# Designing a minibinder against 5-carboxymethyl-2-hydroxymuconate isomerase

The target is 5-carboxymethyl-2-hydroxymuconate isomerase from Shewanella.

Target sequence: MPHCVIEYSAPLAELIDIPKLVKETHQGAIDSGLFESKAIKIRAHRCDDFLMGTEPDDNFIHIRLSIMPDRSNEQKTVLLERIYANIVALTSDVNSVTIEILDIDSQHYFKALAPS

Starting binder sequence: SEEDKRAKFLETVPIIIRFVAKGYVRLVVLALEKLAKDHPELLKWAIPFLEEKLEGKESVTITVRGRTFTVKKKHYEIFARLANEALAKQ

This is the structural model for those sequences.
Amino acid sequence: MPHCVIEYSAPLAELIDIPKLVKETHQGAIDSGLFESKAIKIRAHRCDDFLMGTEPDDNFIHIRLSIMPDRSNEQKTVLLERIYANIVALTSDVNSVTIEILDIDSQHYFKALAPS
Amino acid sequence: SEEDKRAKFLETVPIIIRFVAKGYVRLVVLALEKLAKDHPELLKWAIPFLEEKLEGKESVTITVRGRTFTVKKKHYEIFARLANEALAKQ
């Protein structure tokens, strides 16, 4: 654990390098020092249907990172900053870039890993 | 082209300067370290480019790819110092 989901408006698939966005977001989470790199699971979802409120041509990226609830506020702030610092150049023309950290309910989290 | 790369990069710089203005110093340092690693020549170009535009002024308005940004000299000065420090670490 952690689990990271990137949601983005479909027009961005033609405007930015989405695989690179996934890699840079992953690297930002690594750079926070909070997780083993092998534990970070990340994926991106293209949103074909979306509404940005005031401007119909506006694009978004929303990053949701679910983590164990044992991190301090300062650690969460560093995590947000490390991720955004890694993606700012790639996402500079995106109208809305948001990142949120969610604490999971650790008592109801199950994991089964294949043996290596 | 180099001109296109510079224009796109100039969209990033005002975002970072805005974080200087908001007092997000750690985020600014981290972002500049990333830029110095990935885009050192563009960062080296942007510093004197903005300095020239701000010469003798308290602020400048820059239009990049149809977007308008206002940059204050005092925030540019912090940006430039931190950017040069990040470049020196490379």

Every structure and outcome here is a computed prediction, untested by experiment.

## 1. K8Y/I15S

The starting design is our template. In its first helix, K8 grazes target S92 and I15 rests against that same serine. Which binds more tightly, the K8Y/I15S variant or the template?

The template does, by a wide predicted margin, and the variant cannot be placed on the target with confidence. Trading isoleucine for a small, polar serine probably removes useful packing, although the tyrosine may share the blame.

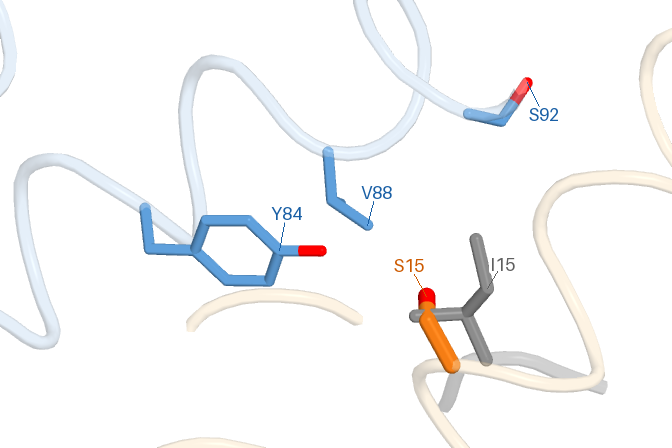
I15S on the template's pose, with the old side chain gray, the new one orange, and target Y84, V88 and S92 blue. Each close-up shows one of several predicted models, with close polar atoms joined by dashes; a bond that most other predictions lack is treated as absent in the text.

## 2. L27P/L30E

In binder helix 2, L27 lies against target E81, Y84 and A85, and L30 against target E81 and R82. Can you tell me if L27P/L30E compromises binding?

Yes, predicted binding suffers badly, and no reliable complex emerges. Proline tends to break a helix, and glutamate would bring a negative charge close to target E81. Either could be enough.

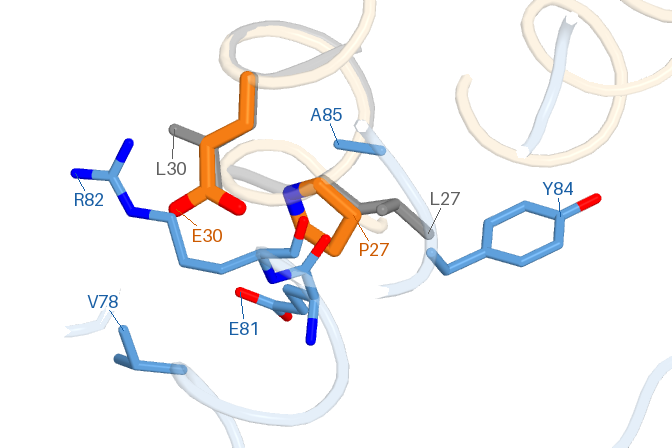
L27P/L30E on the template's pose, with target E81, R82, Y84 and A85.

## 3. L30V/L35V

Two leucines in binder helix 2 shrink to valine: L30, which covers target E81 and R82, and L35, which just reaches target A89. Your verdict on L30V/L35V?

Strongly detrimental in the prediction, with no dependable binding mode. Being hydrophobic is apparently not sufficient. Valine is shorter than leucine and less comfortable in a helix, so both reach and helix stability may suffer.

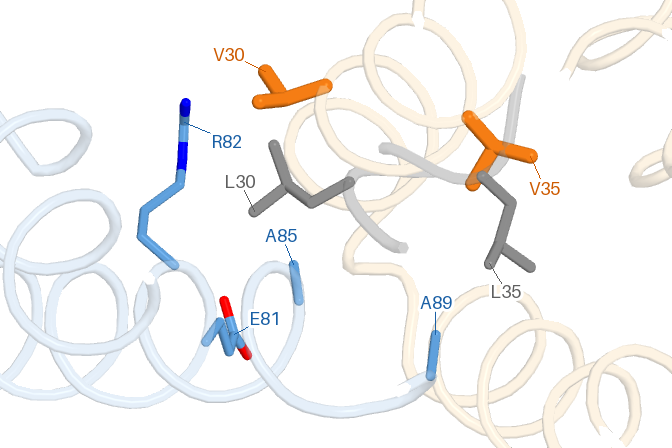
L30V/L35V beside target E81, R82, A85 and A89.

## 4. A21G/E85K

Neither A21 in binder helix 1 nor E85 in binder helix 4 keeps a contact with the target. Which holds on better, the A21G/E85K variant or the template?

The template is predicted to, by far, and the variant's placement is uncertain. Contacts do not explain this. Glycine may loosen helix 1, or the charge reversal may disturb the binder's own fold.

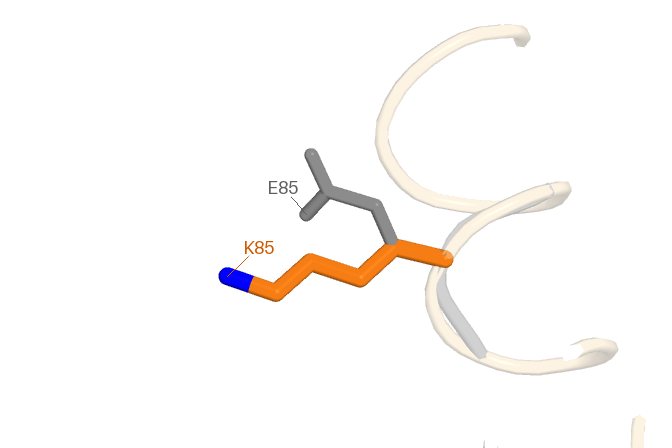
E85K on the template's pose, with no target residue near enough to draw.

## 5. T12Q/K34S

Binder T12, in helix 1, sits against target V88 and A89. Binder K34, in helix 2, forms a salt bridge with target E24 and leans on target N86. Does T12Q/K34S compromise binding?

Yes, severely, according to a prediction that yields no convincing complex. Serine cannot replace the salt bridge, and the longer, polar glutamine may fit poorly against a small hydrophobic patch.

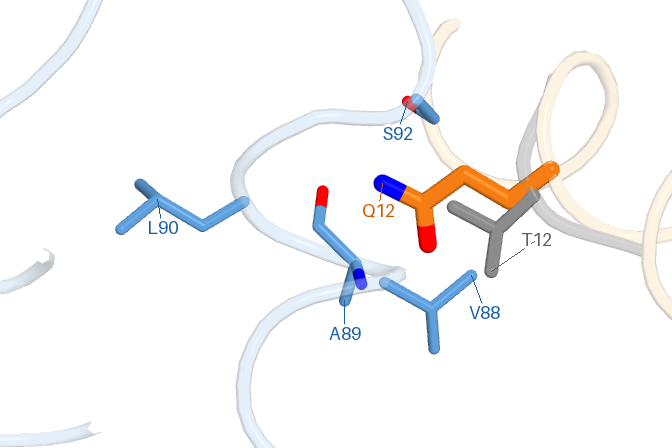
T12Q on the template's pose, with target V88, A89, L90 and S92.

## 6. L27N/K34Y

L27N/K34Y alters the binder leucine that meets target E81, Y84 and A85, along with the lysine paired with target E24. What is the verdict?

Very detrimental to predicted binding, with no clear docking position. Asparagine is probably too polar for the leucine's site, while tyrosine offers the target's glutamate no positive charge. We cannot separate the two costs.

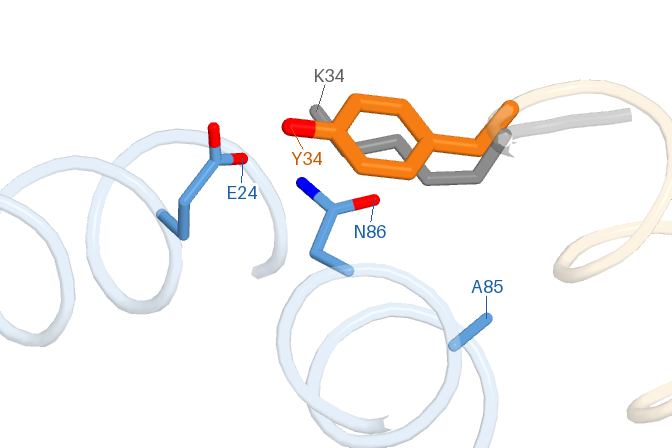
K34Y on the template's pose, with target E24, A85 and N86.

## 7. L35K/D38F/R65K

In binder helix 2, L35 brushes target A89 and D38 sits near the similarly charged target E24. In a binder loop, R65 makes a salt bridge with target D93. Which binds more tightly, L35K/D38F/R65K or the template?

The template is expected to bind far better; the variant has no trustworthy placement. Any relief from removing the aspartate seems outweighed, perhaps because a charge at position 35 disturbs the binder's packing, or because lysine substitutes poorly for the loop arginine.

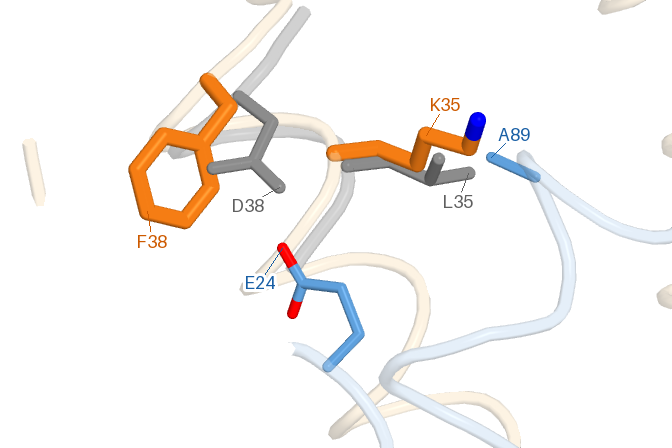
D38F and L35K on the template's pose, with target E24 and A89.

## 8. E11K/E52K

E11, in binder helix 1, holds its negative charge near target D93. E52, in binder helix 3, has no regular partner on the target. Can you tell me if E11K/E52K compromises binding?

It doesn't; predicted binding strengthens, and this variant becomes the template. K11 now lies against target D93 and forms a salt bridge with it, while K52 stays out of contact. Binder R67 loses a hydrogen bond to the backbone of target S92. Turning repulsion into attraction is the likeliest source of the gain, although E11K is not tested alone.

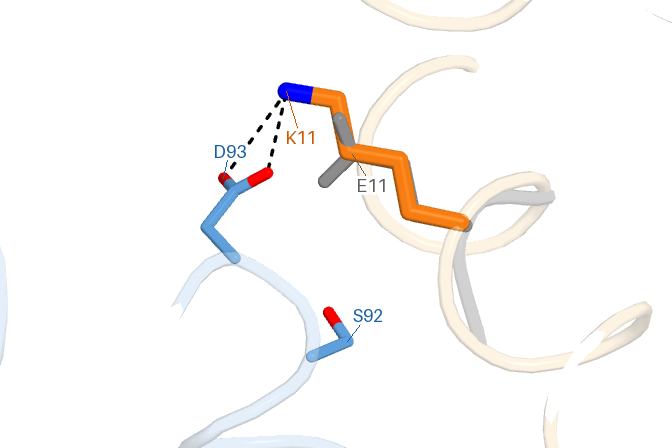
E11K beside target S92 and D93.

## 9. R18Q/L30F/L54F

Binder L30 touches target E81 and R82, whereas R18 in binder helix 1 and L54 in helix 3 make no lasting target contact. Verdict on R18Q/L30F/L54F?

Neutral, as modelled, so the template stays. F30 keeps the leucine's partners and also reaches target V78. Binder E33 gains a salt bridge with target R82 and binder R65 settles against target D93, but the template's hydrogen bond from T12 to target S92 disappears. Gains and losses may cancel.

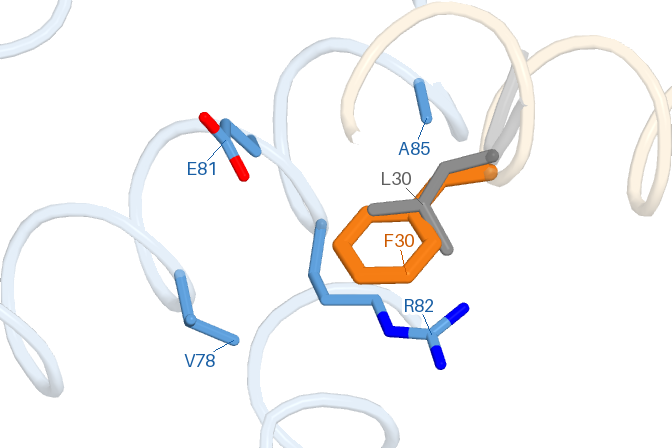
L30F beside target V78, E81, R82 and A85.

## 10. R18Q/L30F

Now leave binder L54 alone, changing only the noncontacting R18 and the leucine over target E81 and R82. Which binds more tightly, R18Q/L30F or the template?

Neither; their predictions look equivalent, and we keep the template. Again F30 reaches target V78, binder E33 pairs with target R82, and binder T12 loses its hydrogen bond. L54F therefore seems to matter little.

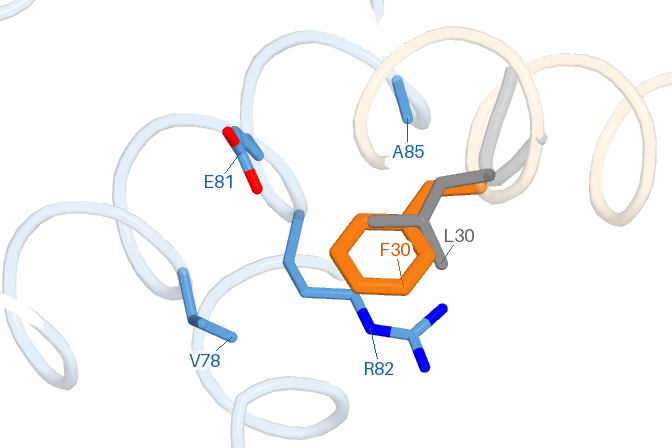
L30F with target V78, E81, R82 and A85 around it.

## 11. A7S/L30F/T61I

The same mutation over target E81 and R82 comes with changes at binder A7 in helix 1 and T61 in strand 1, both without stable target contacts. Does A7S/L30F/T61I compromise binding?

No, predicted binding is intact but about the same, so the template stands. The ring's contact with target V78 and the bridge from binder E33 to target R82 return, this time without costing binder T12 its hydrogen bond. That loss is thus an incomplete explanation for the earlier ties. Extra contacts need not bring extra affinity.

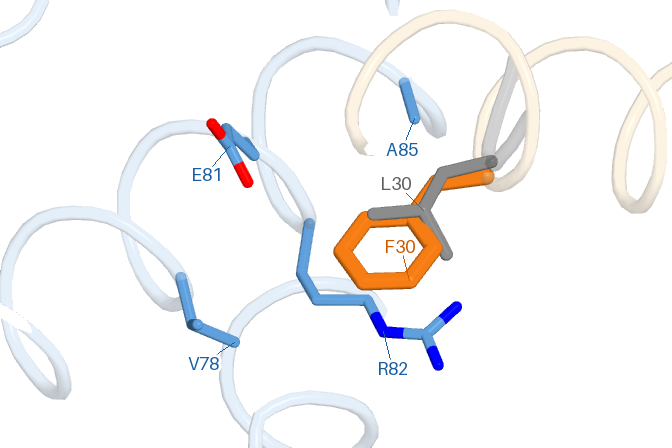
L30F facing target V78, E81, R82 and A85.

## 12. L30E/R65E

Glutamate replaces both binder L30, which rests on target E81 and R82, and binder R65, the salt-bridge partner of target D93. Your verdict on L30E/R65E?

Heavily detrimental in the model, which finds no credible arrangement of the pair. Each new negative charge would face an acidic target residue, so repulsion plausibly adds to the loss of packing and of a salt bridge.

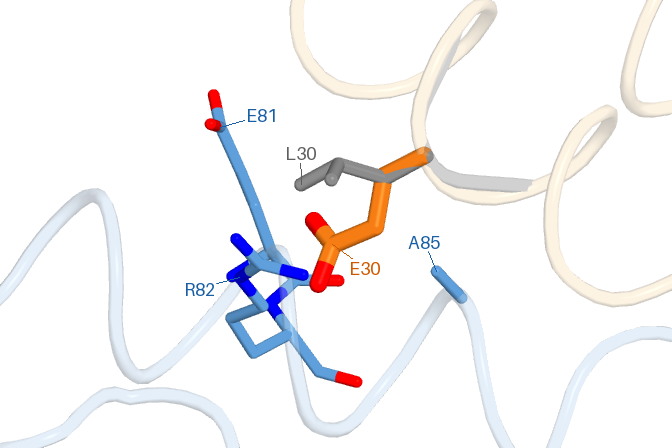
L30E on the template's pose, with target E81, R82 and A85.

## 13. T12I/L30T/K34W

Binder T12 touches target V88 and A89 and hydrogen-bonds to S92. Binder L30 covers target E81 and R82, and binder K34 engages target E24 and N86. Which binds better, T12I/L30T/K34W or the template?

The template, with a large predicted advantage over a variant that docks unreliably. Isoleucine lacks the hydroxyl, threonine lacks leucine's reach, and tryptophan lacks the charge. Any of these could contribute.

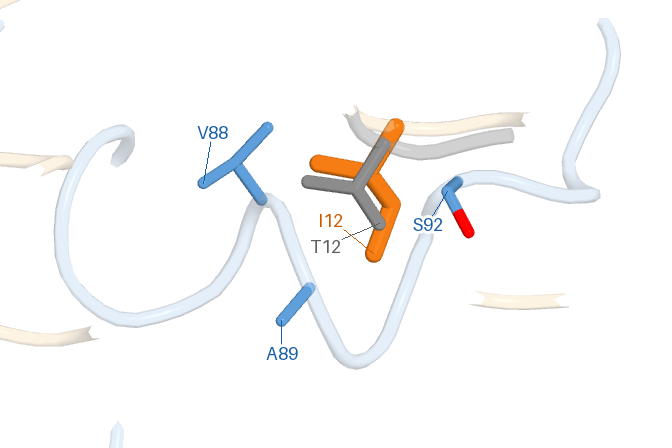
T12I on the template's pose, with target V88, A89 and S92.

## 14. L30F/F49Y/K74E

Binder L30, against target E81 and R82, now changes together with F49 in binder helix 3 and K74 in helix 4, neither a consistent target contact. Can you tell me if L30F/F49Y/K74E compromises binding?

It doesn't; it strengthens predicted binding, and all three mutations enter the template. F30 adds target V78 and binder E33 bridges to target R82, as before. Binder R26 now also touches target V78, and binder R67 regains its hydrogen bond to the backbone of target S92.

Since the other L30F variants only tie, the ring cannot take sole credit. Binder Y49 and E74 remain out of contact, but may help indirectly through the fold or overall charge.

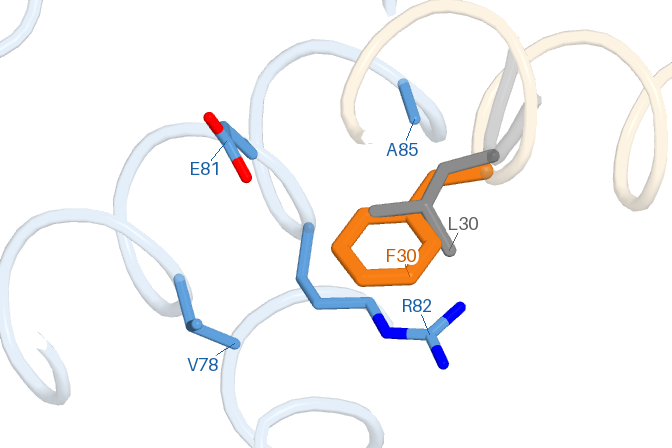
L30F alongside target V78, E81, R82 and A85.

## 15. T12F/F19M/A31K

In binder helix 1, T12 meets target V88 and A89, and F19 meets target Y84. In binder helix 2, A31 sits against target A85. Verdict on T12F/F19M/A31K?

Sharply detrimental by prediction, leaving the binding mode unresolved. Two small side chains become large where the proteins approach closely, which may force them apart. Methionine also gives up an aromatic partner for the target's tyrosine.

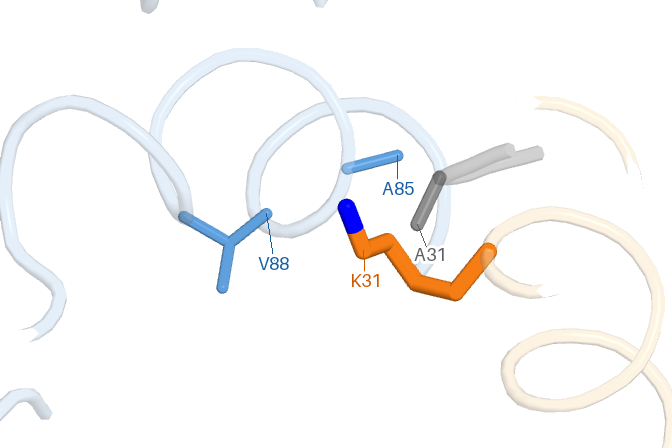
A31K beside target A85 and V88.

## 16. A31L/E33M/D38A

Along binder helix 2, A31 touches target A85, E33 pairs with target R82, and D38 lies near the acidic target E24. Which binds more tightly, A31L/E33M/D38A or the template?

The prediction greatly favors the template and gives the variant no assured position. Leucine may be too bulky for the alanine's place, and methionine cannot keep the salt bridge. Removing the like charge at position 38 does not rescue the combination.

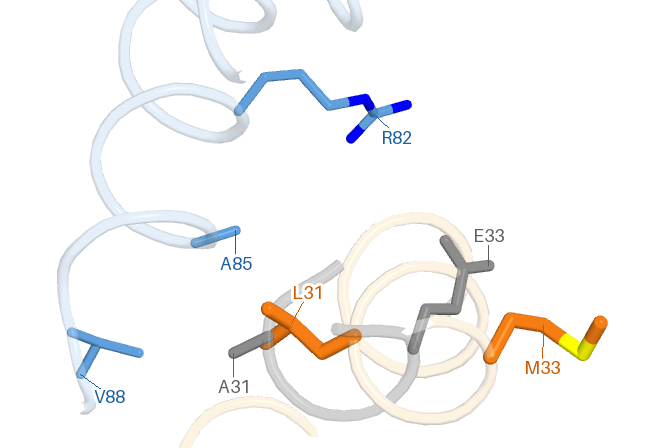
A31L and E33M beside target R82, A85 and V88.

## 17. F30R/A31K

Binder F30 spans target V78, E81 and R82, next to binder A31 on target A85. Does making both positive, with F30R/A31K, compromise binding?

Yes, computed binding is much worse, with no well-defined complex. Arginine might attract target E81, but it would also approach the positive target R82. Lysine probably brings both bulk and charge into a snug, nonpolar contact.

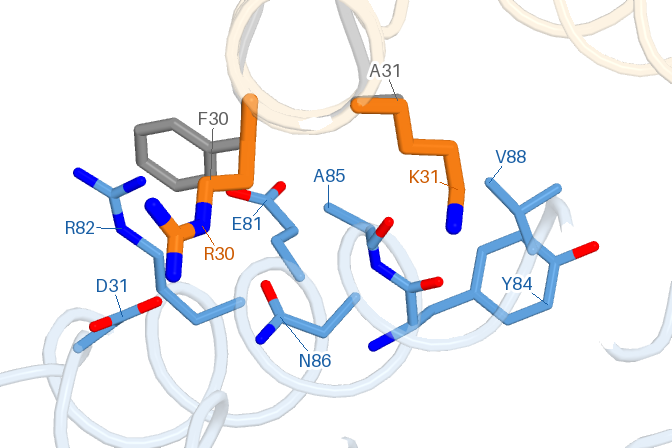
F30R/A31K on the template's pose, with target E81, R82, Y84, A85 and V88.

## 18. F30L/A31L

Binder F30, over target V78, E81 and R82, returns to leucine, and binder A31, against target A85, becomes leucine too. What is your verdict on F30L/A31L?

Strongly detrimental to predicted binding, though here we have contacts to inspect. L30 keeps target E81 and R82 but loses V78, and L31 touches target Y84, A85 and V88. Meanwhile binder T12 loses its packing with target A89, and binder R26 with target V78 and E81.

Leucine at position 30 serves in the earlier templates, so suspicion falls on A31L. It may act as a wedge, gaining neighbors while lifting other residues away.

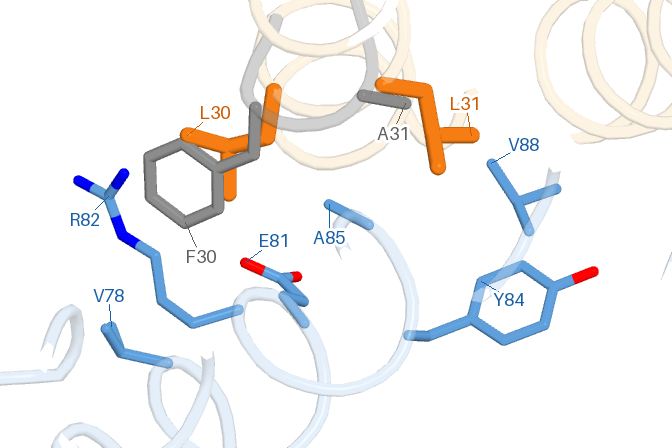
F30L/A31L beside target V78, E81, R82, Y84, A85 and V88.

## 19. F30E/K34H

F30E/K34H replaces the binder's ring over target V78, E81 and R82, and its lysine at target E24 and N86. Which binds more tightly, this variant or the template?

The template does, by a large computed margin, and the variant's docking is doubtful. Glutamate again risks repelling target E81, while histidine, shorter and mostly uncharged, is unlikely to preserve the salt bridge.

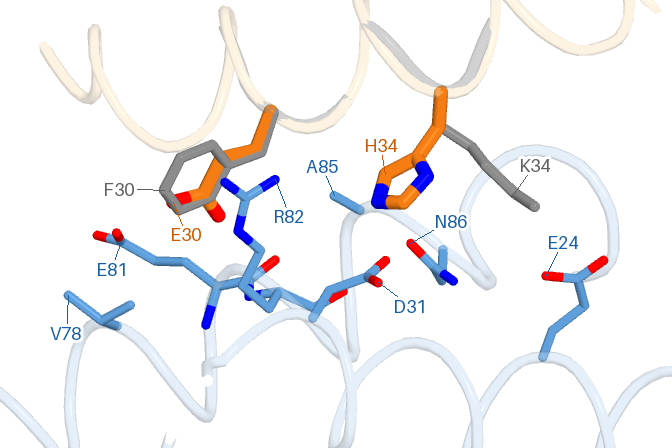
F30E/K34H on the template's pose, with target E24, V78, E81, R82 and N86.

## What does this target want from a binder?

The best design carries E11K/L30F/F49Y/E52K/K74E, from variants 8 and 14, and is predicted to bind far better than the start.

Final binder sequence: SEEDKRAKFLKTVPIIIRFVAKGYVRLVVFALEKLAKDHPELLKWAIPYLEKKLEGKESVTITVRGRTFTVKKEHYEIFARLANEALAKQ

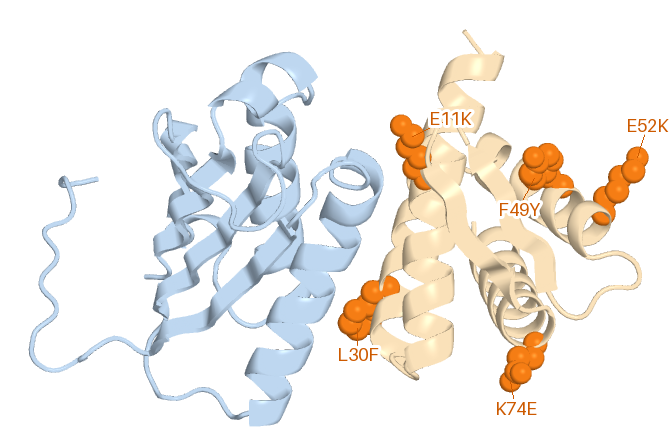
The whole final complex, with the target pale blue, the binder pale orange, and side chains that differ from the start as orange spheres.

The predictions favor two binder helices laid against the target's helical stretch from E74 to A89. Helix 1 supplies a compact T12 against target V88 and A89, a hydrophobic I15 against V88 and S92, and an aromatic F19 against Y84. Helix 2 supplies a hydrophobic L27, phenylalanine or leucine at position 30 over target E81 and R82, and a small A31 opposite target A85.

Around this center, they favor complementary charges: binder K11 and R67 for target D93, binder R26 for target E74 and E81, binder K34 for target E24, and binder E33 for target R82.

Every variant combines mutations, so preferences at single positions remain inferences. With that caution, the predictions argue against larger side chains at binder positions 12 and 31, short or charged ones at 30, polar ones at 15 and 27, losing the lysine at 34, and introducing proline or glycine into the contacting helices.